Q: The target is ribulose-phosphate 3-epimerase: MPHILAPSLLSADFAELRTAVELIEEGLAGWHHLDVMDGVFVPNISFGLPVIKAIRKYAKKPFDVHLMIVRPDQYIGAFRDAGADHLTVHYEACPHLHRSIQAIKAAGMKAGVALNPHTPVAHLEDVLADIDVVCLMSVNPGFGGQAFIERTYAKITALKALREKTGSKALIEIDGGVGMNNAKQLVDAGADVLVAGNSVFGAKEPRRAMEELAGLG

The starting nanobody, numbered sequentially, is: EVQLQASGGGFVQPGGSLRLSCAASGSTSNIYAIGWFRQAPGKEREFVSAIYVNPSGKSYYADSVKGRFTISRDNSKNTVYLQMNSLRAEDTATYYCAPYSYYAPRDRYDYWGQGTQVTVSS

Co-folded model of the target and the binder:
């Protein structure tokens, strides 16, 4: 089965977000990936609820919202109301992760958990059956232009084994430094979802870049 | 869950034509495109073409087949077709159709099925 491409709007021209959303809607991509940063969990501030609500009406494909924020639980209902279909919180931001996962699902969203590069997948063992998406950060979160972290391949392998052990249906999502130079290898290793920002929106032909990244076989 | 069945392969001479079929059964509500892929012995599977199942009906082609292959969809029969014209020896492969799903299952091998063999030879 082909993997899902999720272009990241973080790398789009924020002055032309409608155009970026419509490009994703027309392309061979499955999800819109929306990176929310608070300047506390990560050293950058991106966008949030008003922007997501404003662009929701131009999209029929799922909004895959990635929260790089502290204390995300207080915002779960608000992100659903803004139009999120998937809500991903960081393990490192959720001391009561099981409760956070259940609250996301109770709000009617798919529950995602992101892991920073240093966090082992083993920390998810007892909640993995309740998770819909595991996002492995393949760069340090908070800004683009970072080199892909090669240990990510070992984490994919470990997560596949843990998914089998626990009977989980979680998708494996890779976020950070994804481009044509590593995308096929990531899919072959077991990635189900590729998040691509600059490789799409920084390309000379973004529509073609999306189709190449989605068409890897 | 959707089930896809590829058929219509065969032997053909270079320059000839074949039409492959991909019949869908089950629910299609969770897919946004249907793609054709191919794999020759000893080679990696590669993308051939895809068609969007939304009302746009837009299609995409790998450079190696652009201008020679045409993908189309018959919604009344829940079937996608790949019309392959001007066939070359390098088009020899097993051809697979697969769904682009919003929520892929964790075991992706079940979606490829048996495929259909296309052999282009004198």
């Amino acid at each position: 089965m082909p993997h899902i491409l999720a272009p990241s709007l973080l790398s789009a021209d924020f002055a032309e977000l409608r155009t970026a959303v419509e490009l994703i809607e027309e392309g061979l991509a499955g999800w819109h990936h929306l990176d929310v940063m608070d300047g506390v969990f990560v050293p950058n501030i991106s966008f949030g609820l008003p922007v997501i609500k404003a662009i929701r009406k131009y999209a029929k494909k799922p909004f895959d919202v990635h929260l790089m924020i502290v204390r995300p639980d207080q915002y779960i209902g608000a992100f659903r109301d803004a139009g999120a279909d998937h809500l991903t919180v960081h393990y490192e931001a959720c001391p009561h992760l099981h409760r956070s996962i259940q609250a996301i699902k109770a709000a009617g969203m798919k529950a995602g958990v992101a892991l920073n590069p240093h966090t082992p997948v083993a920390h998810l063992e007892d909640v993995l059956a309740d998770i819909d998406v595991v996002c492995l950060m393949s760069v340090n979160p908070g800004f683009g232009g970072q080199a892909f972290i090669e240990r990510t391949y070992a984490k994919i392998t470990a997560l596949k084994a843990l998914r089998e052990k626990t009977g989980s249906k979680a998708l494996i999502e890779i976020d950070g430094g994804v481009g044509m130079n590593n995308a096929k290898q990531l899919v072959d290793a077991g990635a189900d979802v590729l998040v691509a920002g600059n490789s799409v929106f920084g390309a000379k032909e973004p529509r073609r870049a999306m189709e190449e990244l989605a068409g890897l076989g | 869950e959707v089930q896809l069945q590829a058929s219509g392969g065969g032997f053909v001479q270079p320059g000839g034509s074949l039409r492959l079929s991909c019949a869908a059964s089950g629910s299609t509500s969770n897919i946004y495109a249907i793609g054709w892929f191919r794999q020759a012995p000893g080679k990696e599977r590669e993308f051939v073409s895809a068609i969007y199942v939304n009302p746009s009906g837009k299609s995409y082609y790998a450079d190696s087949v652009k201008g020679r292959f045409t993908i189309s969809r018959d919604n009344s029969k829940n079937t996608v077709y790949l019309q392959m014209n001007s066939l070359r020896a390098e088009d020899t492969a097993t051809y697979y159709c697969a769904p682009y799903s919003y929520y892929a299952p964790r075991d992706r091998y079940d979606y490829w099925g048996q495929g259909t063999q296309v052999t282009v030879s004198s």

A: Every structure and binding outcome here comes from computation, not experiment.

Q: Verdict on Y100F/A104P? In CDR3, binder Tyr100 packs against target Pro2, Leu28 and Ala214, hydrogen-bonding to Ala214's backbone, while binder Ala104 touches target Met1.

A: Predicted beneficial, so this becomes the template, the best design so far. Phe100 keeps the packing without the hydrogen bond, Pro104 reaches target Ile4 and Leu171, and binder Arg106 gains a salt bridge to target Glu164. Proline may stiffen the loop against those nonpolar residues, though neither swap is tested alone.

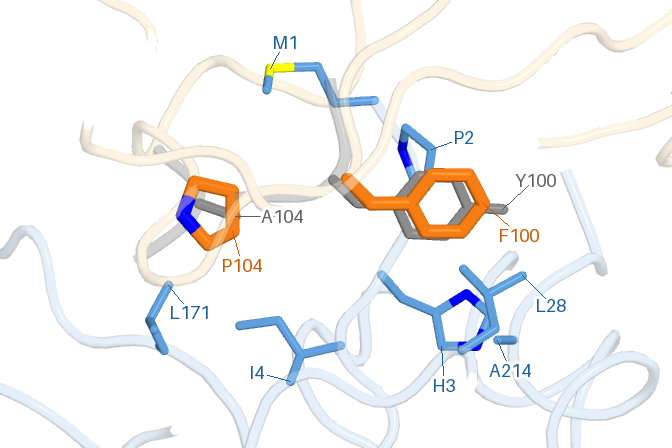
Y100F/A104P near target Pro2, Ile4, Leu28 and Leu171, with old side chains gray, new ones orange and the target blue. Only one of the repeated predictions is pictured each time, with dashes for its possible hydrogen bonds; the description keeps to bonds found in a majority of the models.

Q: Could Y103R/R106G/R108P tighten the hold? Tyr103 packs against target Trp31, His86 and Lys110, hydrogen-bonding to His86. Arg106 and Arg108 form salt bridges with target Glu164 and Asp192, respectively.

A: No, the predicted hold is far looser. The binder shifts, Arg103 only grazes the target, and Gly106 and Pro108 lose touch. Removing aromatic packing and two salt bridges together probably explains it.

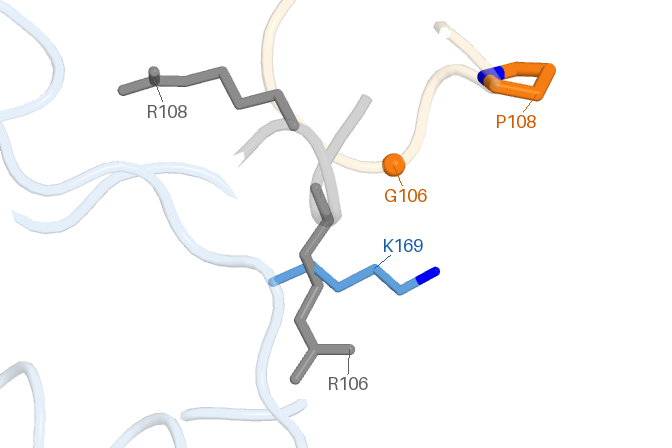
R106G/R108P near target Lys169, with the old binder overlaid on the new pose.

Q: True or false: F100I/Y102A/R106I favors binding. Phe100 contacts target Pro2, Leu28 and Ala214, Tyr102 lies against target Lys61 and Pro62, and Arg106 pairs with target Glu164.

A: False; it is predicted to strongly disfavor binding. The binder sits differently, with Ile100 on target Met1 and Pro2, and Ile106 on Met1 and Leu171. Ala102 keeps a backbone bond to target Trp31 but loses Lys61. These aliphatic contacts seem poor substitutes for two rings and a charge.

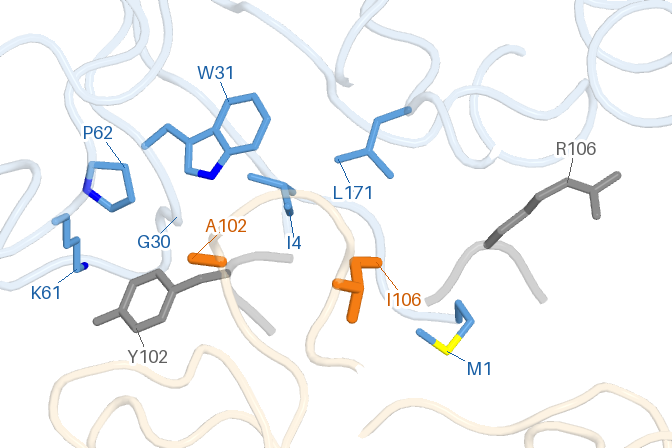
Y102A/R106I near target Met1, Trp31, Pro62 and Leu171.

Q: Does A50I/F100V/S101L affect binding? Ala50 in CDR2 and Phe100 both touch target Leu28, while Ser101 brushes target Met1 and Ile4.

A: It seems to: predicted binding weakens sharply. No reliable placement emerges, so contacts cannot explain why.

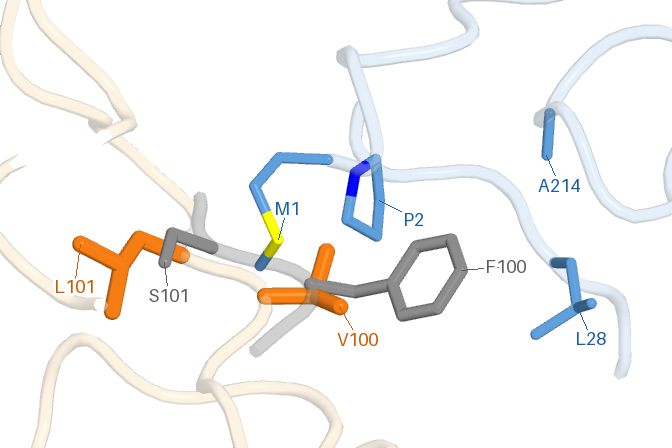
F100V/S101L near target Met1, Pro2, Leu28 and Ala214.

Q: Verdict on Y32R/Y102G/Y103L? Tyr32 in CDR1 covers target Ala29 and Gly30, while Tyr102 and Tyr103 span the target patch around Trp31 and Pro62.

A: Highly detrimental, as modelled. In an altered pose, Arg32 bonds to the backbone of target His3 and Ala214, while Gly102 and Leu103 hardly make contact. Losing three rings likely strips away too much packing.

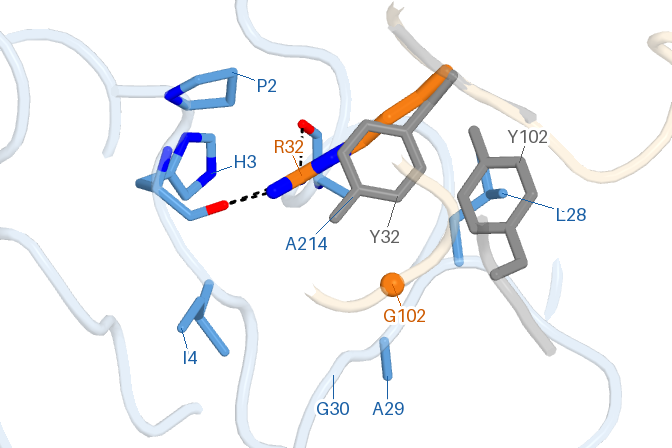
Y32R/Y102G near target His3, Gly30 and Ala214, with the old binder overlaid on the new pose.

Q: Could Y32R/A50G tighten the hold? Tyr32 packs on and hydrogen-bonds to target Gly30, and Ala50 touches target Leu28.

A: No, a looser hold is predicted. Arg32 bonds to the backbone of target Leu28 and Ala29 but sits near positively charged Lys61, and Gly50 loses contact. Repulsion, lost packing or both may be responsible.

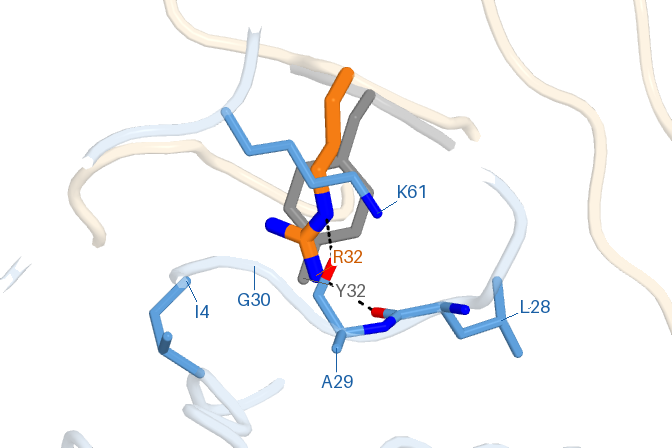
Y32R near target Leu28, Ala29, Gly30 and Lys61.

Q: True or false: Y52K/N54G/D110L favors binding. Tyr52 in CDR2 hydrogen-bonds to target Lys61 and the Gly27 backbone; binder Asn54 and Asp110 make no lasting contact.

A: True in the predictions, and this becomes the template. Lys52 bonds to target Glu25's backbone and packs against Glu26, while Gly54 and Leu110 stay off the target. Binder Phe100 loses target Leu28. Lysine may suit this acidic helix despite nearby Lys61, but the other swaps could help through loop shape.

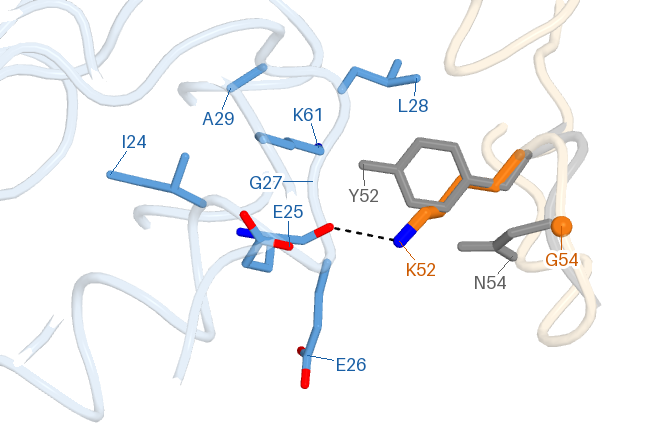
Y52K/N54G near target Glu25, Glu26 and Lys61.

Q: Does Y32F/S101V affect binding? Tyr32 now covers target Leu28, Ala29 and Gly30, and Ser101 skims target Met1 and Ile4.

A: It doesn't appear to in the predictions, so the template stays. Phe32 keeps the same packing, suggesting the hydroxyl is dispensable. Val101 settles on target Met1 without evident benefit.

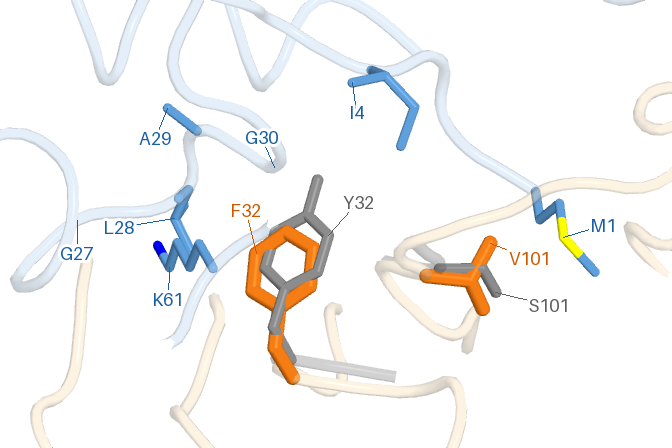
Y32F/S101V near target Met1, Leu28, Ala29 and Gly30.

Q: Verdict on Y32V/F100N/Y111L? Tyr32 covers target Leu28 through Gly30, Phe100 rests on target Pro2, and Tyr111 on target Met1.

A: Predicted to be very detrimental. Val32 scarcely reaches its patch, Asn100 moves to target Met1, and Leu111 loses contact. Smaller side chains apparently cannot cover these surfaces as the rings do.

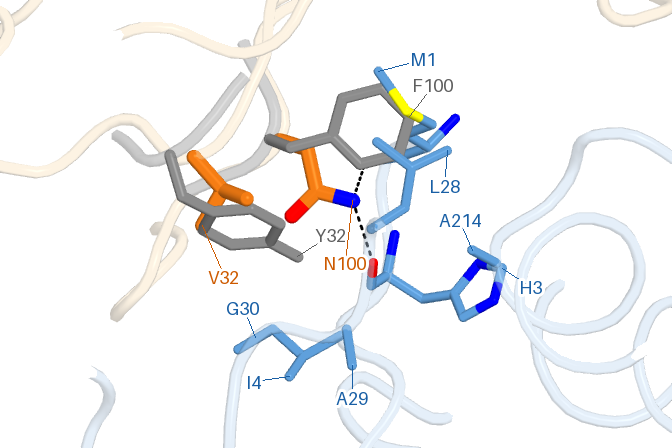
Y32V/F100N near target Met1, Leu28, Ala29 and Gly30.

Q: Could Y32P/Y103Q/P104A tighten the hold? The old residues pack around target Ala29, Trp31 and Ile4, respectively.

A: No, the computed hold is much looser. The binder finds no dependable pose, leaving the cause uncertain, though three packing residues change at once.

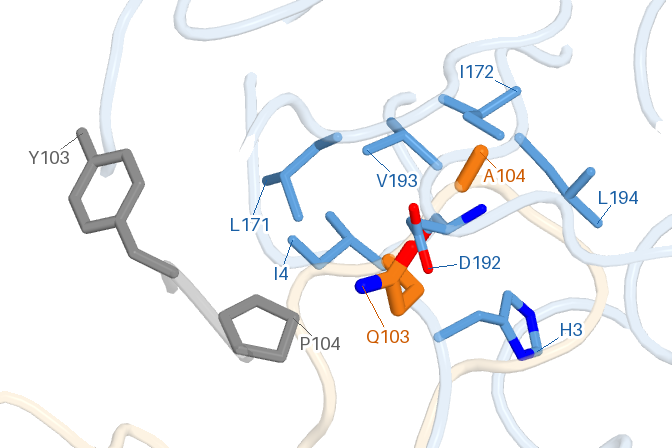
Y103Q/P104A overlaid on the template's pose, near target Ile4 and Leu171.

Q: True or false: A98M/P99V/R108F favors binding. Ala98 brushes the target's N-terminus and Pro99 packs on target Met1. Arg108 bonds to the backbone of target Met1 and Ala191 and pairs with Asp192.

A: False; predicted binding suffers greatly. Met98 and Phe108 make no stable contact, and Val99 only grazes target Pro2. Phenylalanine cannot supply arginine's charge or side-chain hydrogen bonds, a likely contributor.

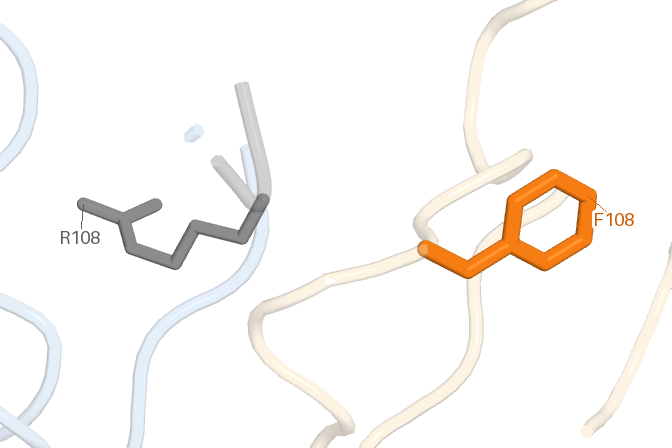
R108F with the old binder overlaid on the new pose and no target residue close enough to draw.

Q: Does F100L/R108P affect binding? Phe100 rests on target Pro2, while Arg108 links target Met1, Ala191 and Asp192.

A: It seems to: modelled binding weakens. Leu100 packs against target Pro2 and Leu28, but Pro108 loses contact. Proline lacks both the charge and a backbone NH, making it the likelier cause.

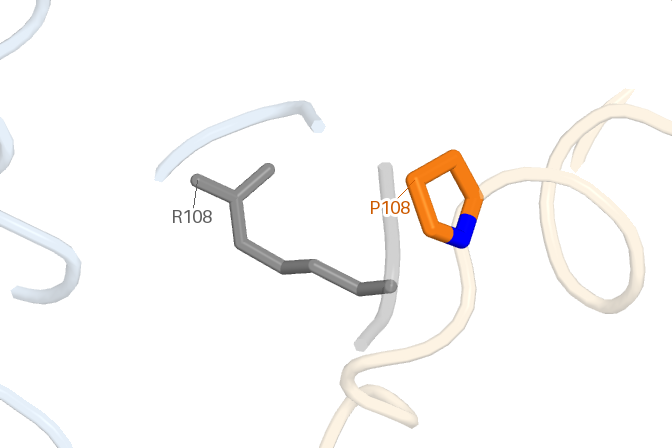
R108P with the old binder overlaid on the new pose and no target residue within drawing range.

Q: Verdict on Y103F/D107E/R108I? Tyr103 hydrogen-bonds to target His86, Asp107 lies near like-charged target Glu164, and Arg108 pairs with target Asp192.

A: Strongly detrimental, by prediction. Phe103 and Ile108 disengage, Glu107 brushes target Lys169, and binder Arg106 loses its salt bridge. Tyr103's hydroxyl may matter, but losing Arg108 confounds that reading.

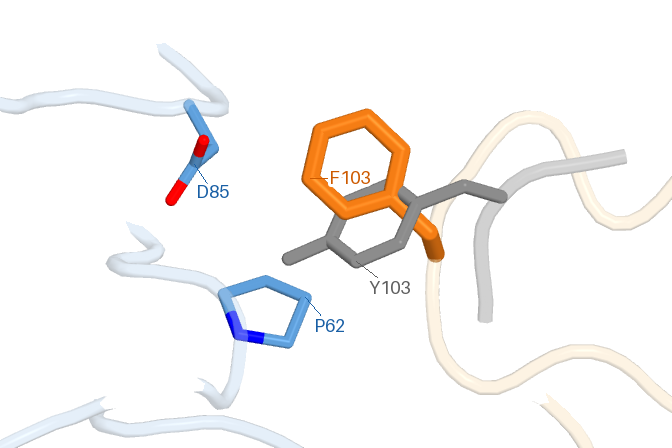
Y103F near target Pro62 and Asp85, with the old binder overlaid on the new pose.

Q: Could F100R/S101T/Y103G tighten the hold? Phe100 touches target Pro2, Ser101 skims target Met1, and Tyr103 packs on target Trp31, His86 and Lys110.

A: No, a far looser hold is expected. Arg100 keeps target Pro2 and bonds to the His3 and Ala214 backbone, but Thr101 and Gly103 have no lasting contact. The added bonds probably cannot offset the missing tyrosine.

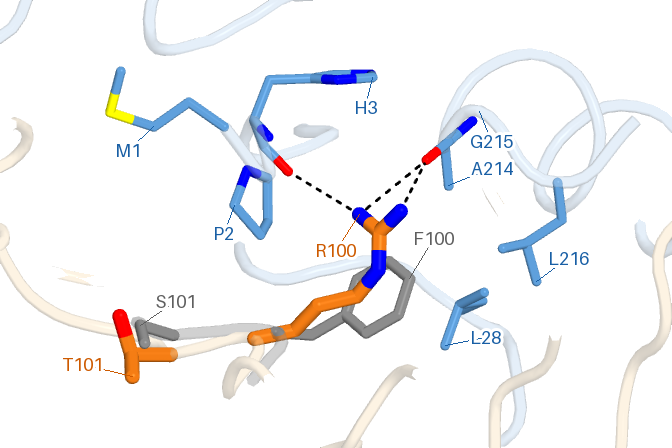
F100R/S101T near target Pro2, His3 and Ala214.

Q: True or false: Y102L/Y103R/P105S favors binding. Tyr102 lies on target Lys61 and Pro62, Tyr103 on target Trp31, His86 and Lys110, and Pro105 on target Met1.

A: False; it is predicted to disfavor binding. Leu102 packs on target Gly30 and Pro62, but Arg103 merely brushes target Lys110 and Ser105 makes only faint contacts. Arginine seems ill suited to this aromatic, partly basic patch.

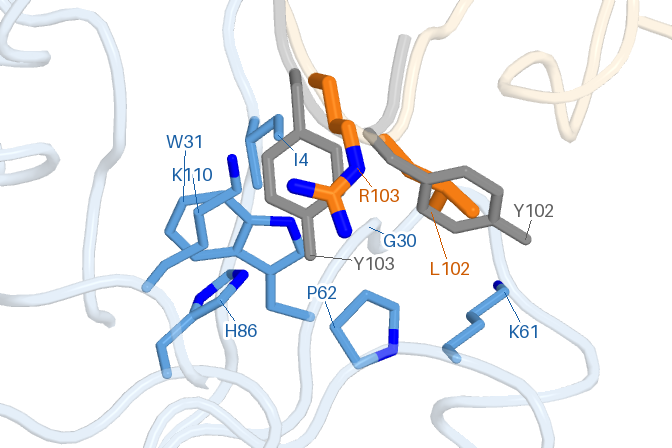
Y102L/Y103R near target Trp31, Pro62, His86 and Lys110.

Q: Which design ranks best overall?

A: The template carrying Y52K/N54G/Y100F/A104P/D110L, predicted to bind far better than the start, with a confidently modelled interface: EVQLQASGGGFVQPGGSLRLSCAASGSTSNIYAIGWFRQAPGKEREFVSAIKVGPSGKSYYADSVKGRFTISRDNSKNTVYLQMNSLRAEDTATYYCAPFSYYPPRDRYLYWGQGTQVTVSS

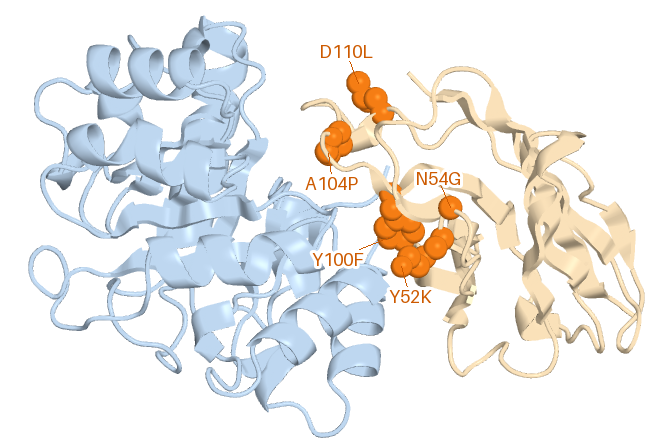
The final complex, with the target pale blue, the binder pale orange and changed side chains as orange spheres.

Q: What does this target want from a binder?

A: The predictions favor an interface carried mainly by CDR3: tyrosine at 103 against target Trp31 and His86, arginine at 108 for target Asp192 and the N-terminal backbone, and arginine at 106 for target Glu164. They also favor rings at binder positions 32, 100 and 102, proline at 104 against target Ile4 and Leu171, and possibly lysine at 52 beside target Glu26.

Avoid shrinking the aromatics, placing arginine at 32 or 103, or removing the two CDR3 arginines. Every design replacing Tyr103 or Arg108 is predicted to bind worse, although swaps always come in groups, so each position's role remains an inference.